Client: The target is a STAS domain-containing protein from Nitrincola.

Target sequence: MSKVELKESTLYLSGDIVFATVVDMRDTLIELMNAQSRDAKLSVDFSGVGRVDSSALSLWLCGLRAAKNQNIQLTPLSVPPDLRSISELVGFEMTAH

Starting minibinder: MSEEMRKALEIMREFVRNYAPILGKEAMRILIYHFLRKYKENVREMYRALRRIIIEEGQEDLLPILDDVLEEVEAEVAAEEGQ

Folding the sequences together gives this model.
């Protein structure tokens, strides 16, 4: 149901990002990012995402950690309103890094 | 405590309970820093609440990190207020 797919330097997330789905999505995300060249520029596209809880912010933070390790610039696209609300509540901005 | 602050603390509980092991201490430090900065006008109240959450969830390895971040945030706020 939930997926992470890489196409043309964009990581497409789809399905729900919730506690039950997030670990598998994280593992796939990290795997795909680790296969990228150093200094790559990647986008993370949330447009296919359904429901989110706080695990979605944890997935994003895992992506940022992987990006830092490879000097990848990671840009979020189409951030769901609920994820933006969660991140803002804890003082974290969903922006390019 | 405002509703916003209470909701924020529940999100932080989920991170301490569920995500700290997979995020690691470096990422948790960054999250704690942004959390305390956002609530800097009530920083000691939010520190005490987050400290209690960390203890309740059994993640005491985060306590030194929380204390270091509080010191950093308080120093920053004091410098900002001295202008």
């Amino acid at each position: 149901m939930s997926k992470v797919e890489l196409k043309e330097s964009t990581l497409y997330l789809s399905g729900d990002i919730v506690f039950a789905t997030v670990v598998d999505m994280r593992d796939t995300l990290i795997e795909l990012m680790n296969a990228q060249s150093r200094d790559a520029k990647l986008s993370v596209d949330f447009s296919g995402v359904g429901r989110v809880d706080s695990s979605a912010l944890s997935l994003w933070l895992c992506g940022l950690r992987a990006a830092k390790n490879q000097n990848i610039q990671l840009t979020p696209l189409s951030v769901p309103p609920d994820l933006r609300s969660i991140s803002e509540l804890v003082g974290f901005e969903m922006t390019a890094h | 405590m405002s509703e916003e602050m209470r909701k924020a603390l529940e999100i932080m509980r989920e991170f301490v309970r569920n995500y700290a092991p997979i995020l690691g201490k470096e990422a948790m430090r960054i999250l704690i820093y942004h959390f305390l900065r956002k609530y800097k006008e009530n920083v000691r109240e939010m520190y005490r609440a987050l400290r209690r959450i960390i203890i309740e969830e059994g993640q005491e390895d985060l306590l030194p990190i929380l204390d270091d971040v509080l010191e950093e945030v308080e120093a920053e706020v004091a410098a900002e207020e001295g202008q």

Consultant: All structures and binding effects discussed here are computed, not measured.

Client: What does the binder replacement F15Y do?

Consultant: Predicted affinity falls sharply. F15, in the binder's first helix, rests against the target's L57 and S58. Tyrosine hydrogen-bonds to the target backbone at S54, S55 and S58 but loses L57, and the binder's Y19 loses its hold on the target's F19 and S54. The new bonds apparently cannot repay the disturbed packing.

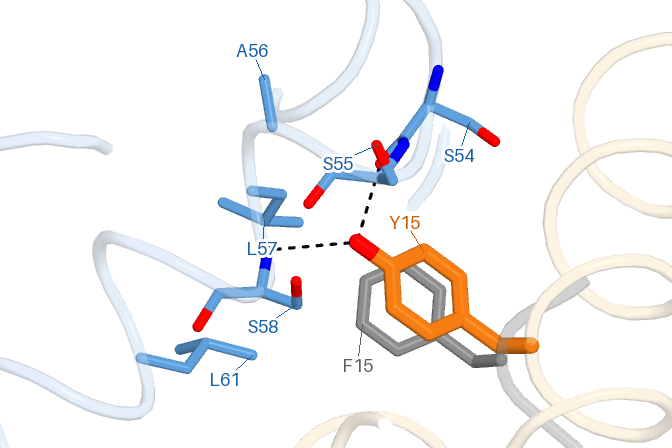
F15Y beside target S54, S55, L57 and S58, with the old side chain gray, the new one orange and target residues blue. Dashes in these pictures mark polar contacts in a single prediction; the text follows the consensus of the predictions, so the two can differ.

Client: What about K38G, in the second helix?

Consultant: It is expected to reduce affinity greatly. The binder's K38 hydrogen-bonds to the backbone of target E88 and lies along E88, L89 and G91. Glycine only grazes G91. Lysine probably contributes both a long carbon chain for packing and a charged tip for the backbone oxygen.

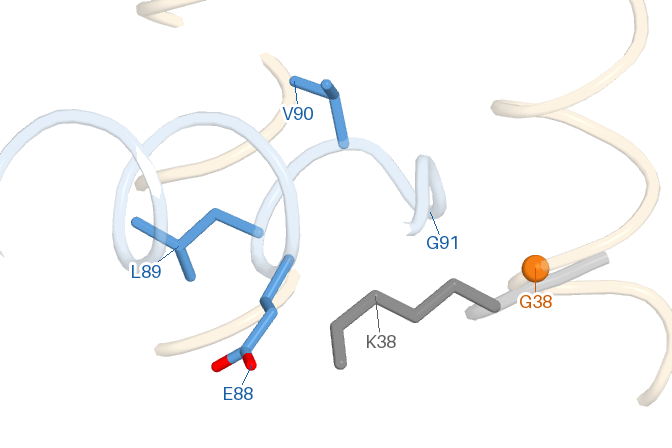
K38G with target E88, L89, V90 and G91.

Client: And M12V, in the first helix?

Consultant: Predicted affinity falls. Methionine reaches the target's V90, while the shorter valine hardly meets it. The binder's L31 picks up contact with V90, but that seems not to make up for methionine's reach.

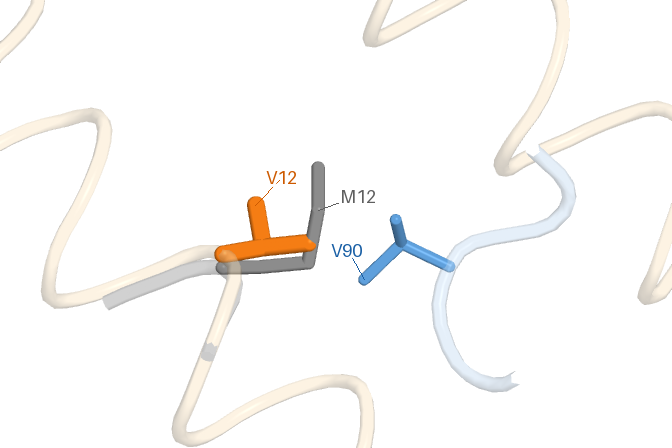
M12V with target V90.

Client: How does F15H fare?

Consultant: This mutant is expected to reduce affinity. Histidine keeps contact with the target's L57 and S58 and adds hydrogen bonds to S58 and the S54 backbone. Among other shifts, the binder's Y19 comes away from S58. Burying a polar ring here may cost more than its bonds return.

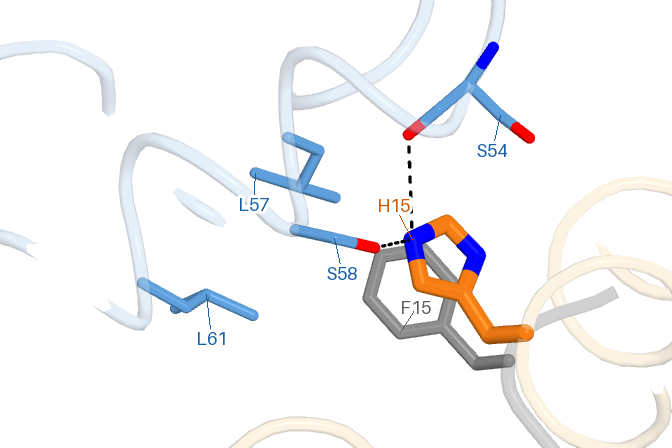
F15H with target S54, L57, S58 and L61.

Client: What happens with P21I, in the loop after the first helix?

Consultant: Predicted affinity rises, making this the best design so far. Proline has no lasting contact with the target, whereas I21 hydrogen-bonds through its backbone to target R26. The binder's I22 does likewise and settles against the target's F19 and V22, while Y19 gives up F19 and S54. Removing proline's rigid ring may let the loop sit better.

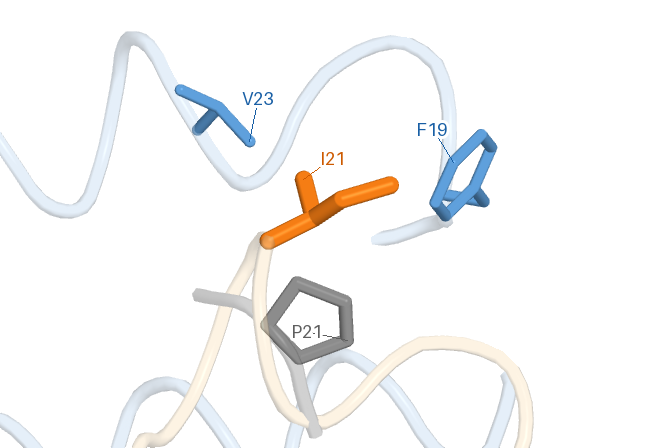
P21I with target F19 and V23, the old binder overlaid on the new pose.

Client: With I21 carried forward, what does Y39I do?

Consultant: It is expected to reduce affinity. From the second helix, Y39 hydrogen-bonds to the backbone of target L89; isoleucine has no group for that and makes no consistent contact. The backbone bond between binder F35 and target V90 also goes. Added nonpolar contact with V90 seems a poor substitute.

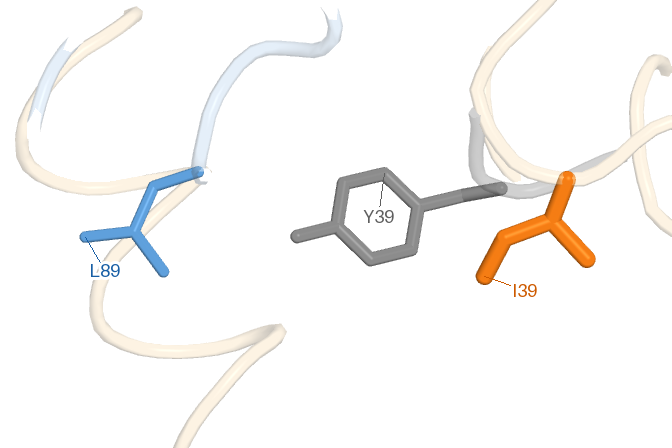
Y39I with target L89.

Client: And E14D, in the first helix?

Consultant: Predicted affinity is essentially unchanged, so E14 stays. Glutamate leans on the target's S54, which the shorter aspartate only brushes, and binder F15 loses contact with target S58. Neither contact appears to carry much weight.

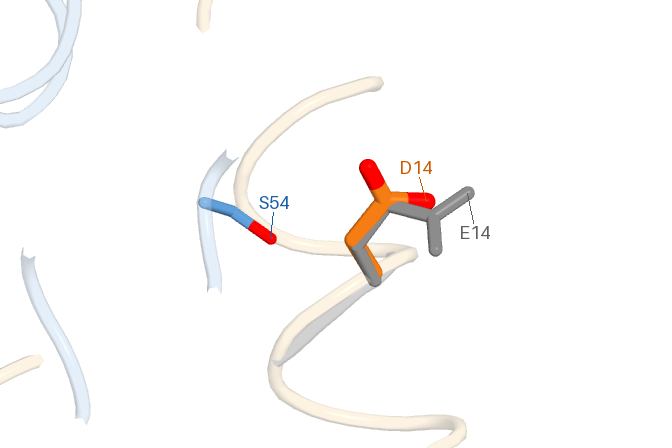
E14D with target S54.

Client: What comes of I21W?

Consultant: Predicted affinity falls relative to the best design so far. Tryptophan keeps the backbone bond to target R26 and adds contact with V23, so the contacts do not explain the loss. Its bulk may suit the loop less well.

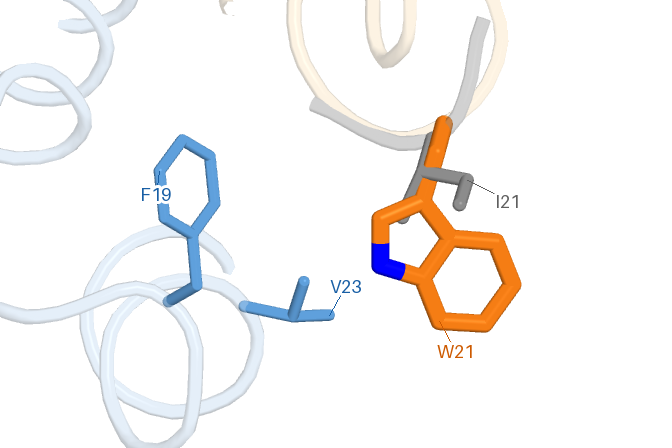
I21W with target F19 and V23.

Client: How about K38H?

Consultant: The replacement is expected to reduce affinity. Histidine still bonds to the backbone of target E88 and touches G91, but lacks lysine's packing against E88 and L89. Binder F35 also trades its backbone bond with target V90 for simple contact. Together with the glycine mutant, this suggests that lysine's length matters alongside its hydrogen bond.

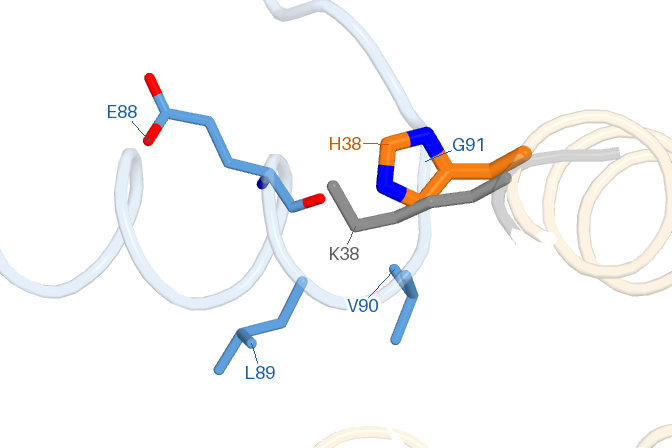
K38H with target E88, L89, V90 and G91.

Client: What does A8G do in the first helix?

Consultant: It leaves predicted affinity about level, and A8 is kept. Alanine and glycine both only skim the target's L89 and V90, so the methyl group probably contributes little. Binder F35 gains contact with V90, to no evident effect.

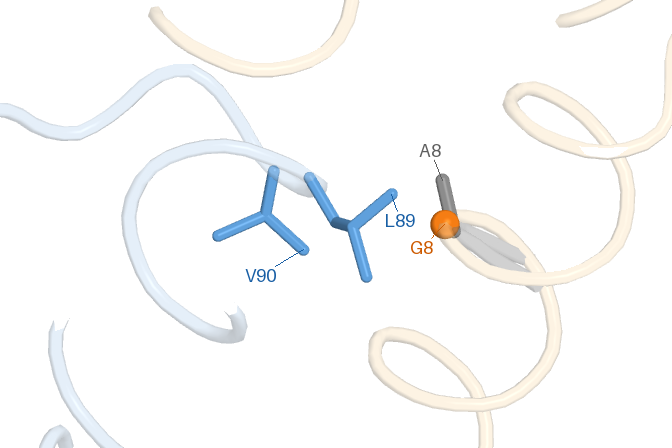
A8G with target L89 and V90.

Client: And E14T?

Consultant: No real change in affinity is expected, so it is not adopted. Threonine exchanges glutamate's packing against target S54 for a hydrogen bond to it, and binder F15 again leaves target S58. Position 14 seems to accept either an acidic or a neutral polar side chain.

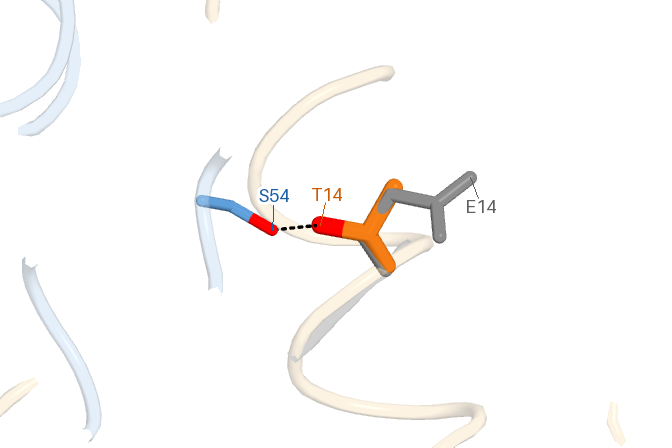
E14T with target S54.

Client: What is the result for F15W?

Consultant: Predicted affinity falls steeply. Like phenylalanine, tryptophan touches the target's S54 and L57; it also reaches V90 and hydrogen-bonds to S58 and the S54 backbone. However, binder M12 loses target V90, and binder L23 loses target L61. The larger, partly polar ring probably displaces useful packing around it.

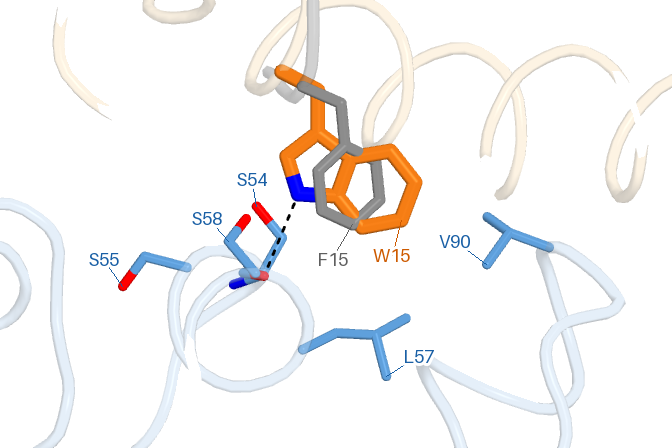
F15W with target S54, S55, L57, S58 and V90.

Client: What does F15H do now that I21 is present?

Consultant: Again it is expected to reduce affinity. Histidine preserves phenylalanine's contacts with target S54, L57 and S58 and adds bonds to S58 and the S54 backbone, while binder L31 gains target V90. No lost contact accounts for the drop, which points to the cost of stripping water from a polar ring.

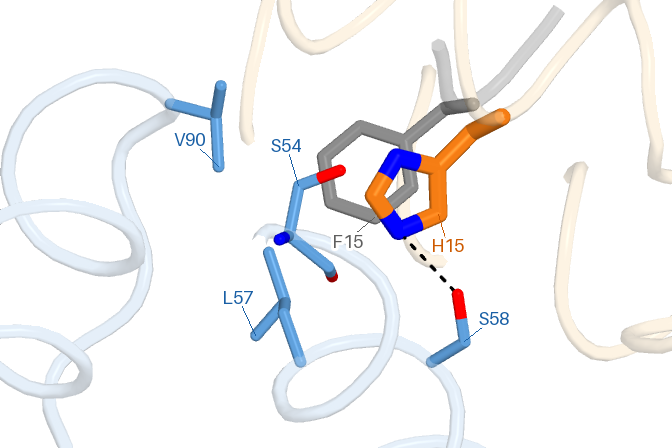
F15H with target S54, L57, S58 and V90.

Client: What about A27D, in the second helix?

Consultant: It is expected to enhance affinity, and the mutant becomes the best design so far. Alanine does not engage the target, while aspartate lies against target R65 and forms a salt bridge with it. Binder F15 loses target S58. The gain plausibly comes from a polar side chain long enough to reach this part of the target.

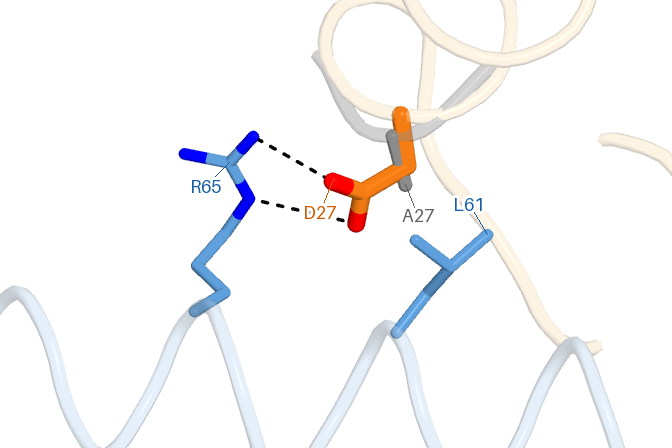
A27D with target L61 and R65.

Client: Starting from I21 and D27, what does D27Q do?

Consultant: Predicted affinity holds roughly steady, and D27 stays. Glutamine gives up the salt bridge with target R65 and instead hydrogen-bonds to the backbone of target L61. Binder E26 also loses its packing against R65. Negative charge therefore seems optional at position 27 if another polar contact takes its place.

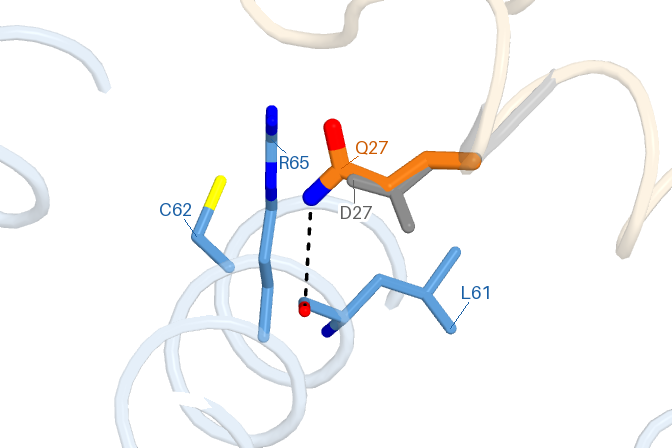
D27Q with target L61, C62 and R65.

Client: And F15L?

Consultant: Affinity is expected to stay much the same, so F15 remains. Leucine keeps target S54 but loses L57, which binder L31 now contacts. The binder's E14, L23 and E26 lose packing against target S54, L61 and R65, respectively, at little apparent cost. Set beside tyrosine, histidine and tryptophan, leucine suggests that a nonpolar side chain of moderate size matters more than an aromatic ring.

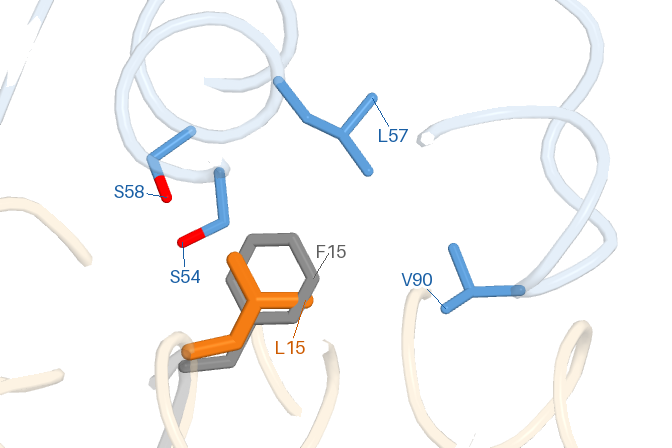
F15L with target S54, L57, S58 and V90.

Client: How does E4M fare, near the binder's N-terminus?

Consultant: Predicted affinity scarcely moves, and E4 is retained. Glutamate and methionine each make only glancing contact with target L89. The position is probably too peripheral for a hydrophobic side chain to bury much surface.

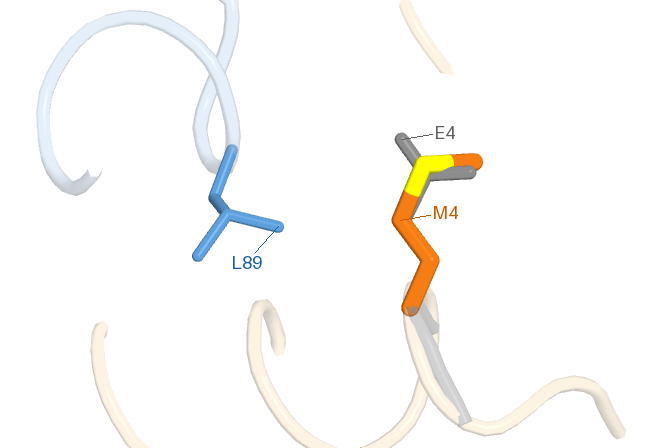
E4M with target L89.

Client: What does M46L do in the third helix?

Consultant: It makes no appreciable difference to predicted affinity and is not kept. Neither side chain engages the target, so this exchange of nonpolar residues probably matters little to the interface. Binder D27 loses its packing against target R65 without an evident penalty.

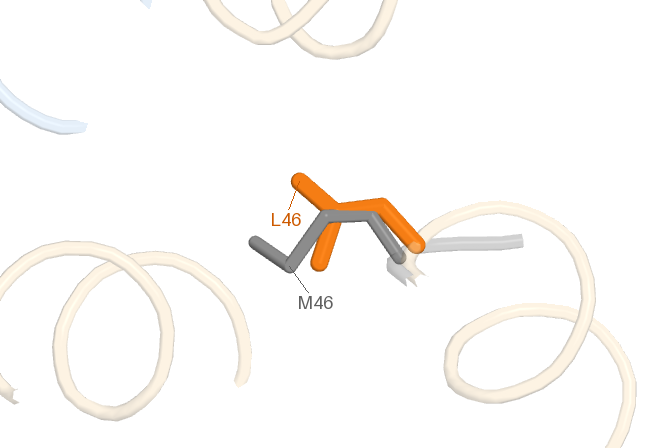
M46L, with no target residue near enough to be drawn.

Client: Which design is the best overall?

Consultant: The one carrying P21I+A27D, whose predicted affinity is far above that of the starting design. Its interface is modelled with confidence.

Final sequence: MSEEMRKALEIMREFVRNYAIILGKEDMRILIYHFLRKYKENVREMYRALRRIIIEEGQEDLLPILDDVLEEVEAEVAAEEGQ

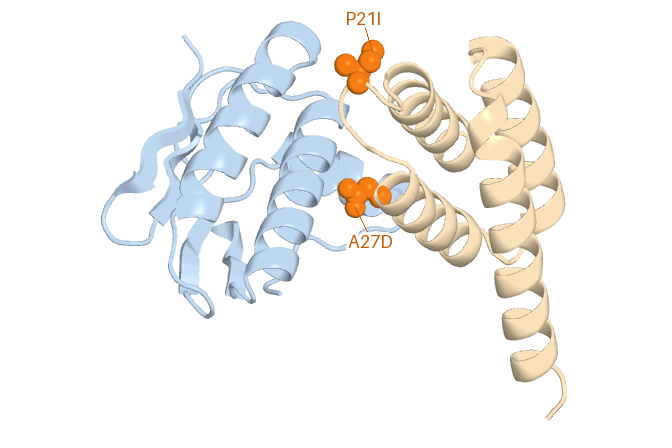
The final complex, with the target pale blue, the binder pale orange and the side chains that differ from the start as orange spheres.

Client: What does this target want from a binder?

Consultant: The predictions favor nonpolar packing supported by hydrogen bonds to the target's exposed backbone. Binder I11 and M12 cover the patch formed by target I86, L89 and V90, and position 12 appears to need methionine's reach. Beside target S54 and L57, position 15 favors phenylalanine or leucine.

Along the target's E88 to G91, the predictions favor the binder's long K38 bonding to the E88 backbone and Y39 bonding to the L89 backbone, with a backbone bond between binder F35 and target V90 nearby.

In the binder's loop, isoleucine is favored at 21, where it and I22 meet the target's F19 and bond through their backbones to R26. Near target L61 and R65, position 27 favors a polar side chain that reaches across, either aspartate or glutamine. Binder positions 4, 8, 14 and 46 appear indifferent to the replacements tried.

The predictions argue against polar or oversized rings at 15, valine at 12, proline or tryptophan at 21, and shorter side chains at 38 or 39. Extra hydrogen bonds alone are no sign of higher predicted affinity: every replacement at position 15 that adds them lowers it.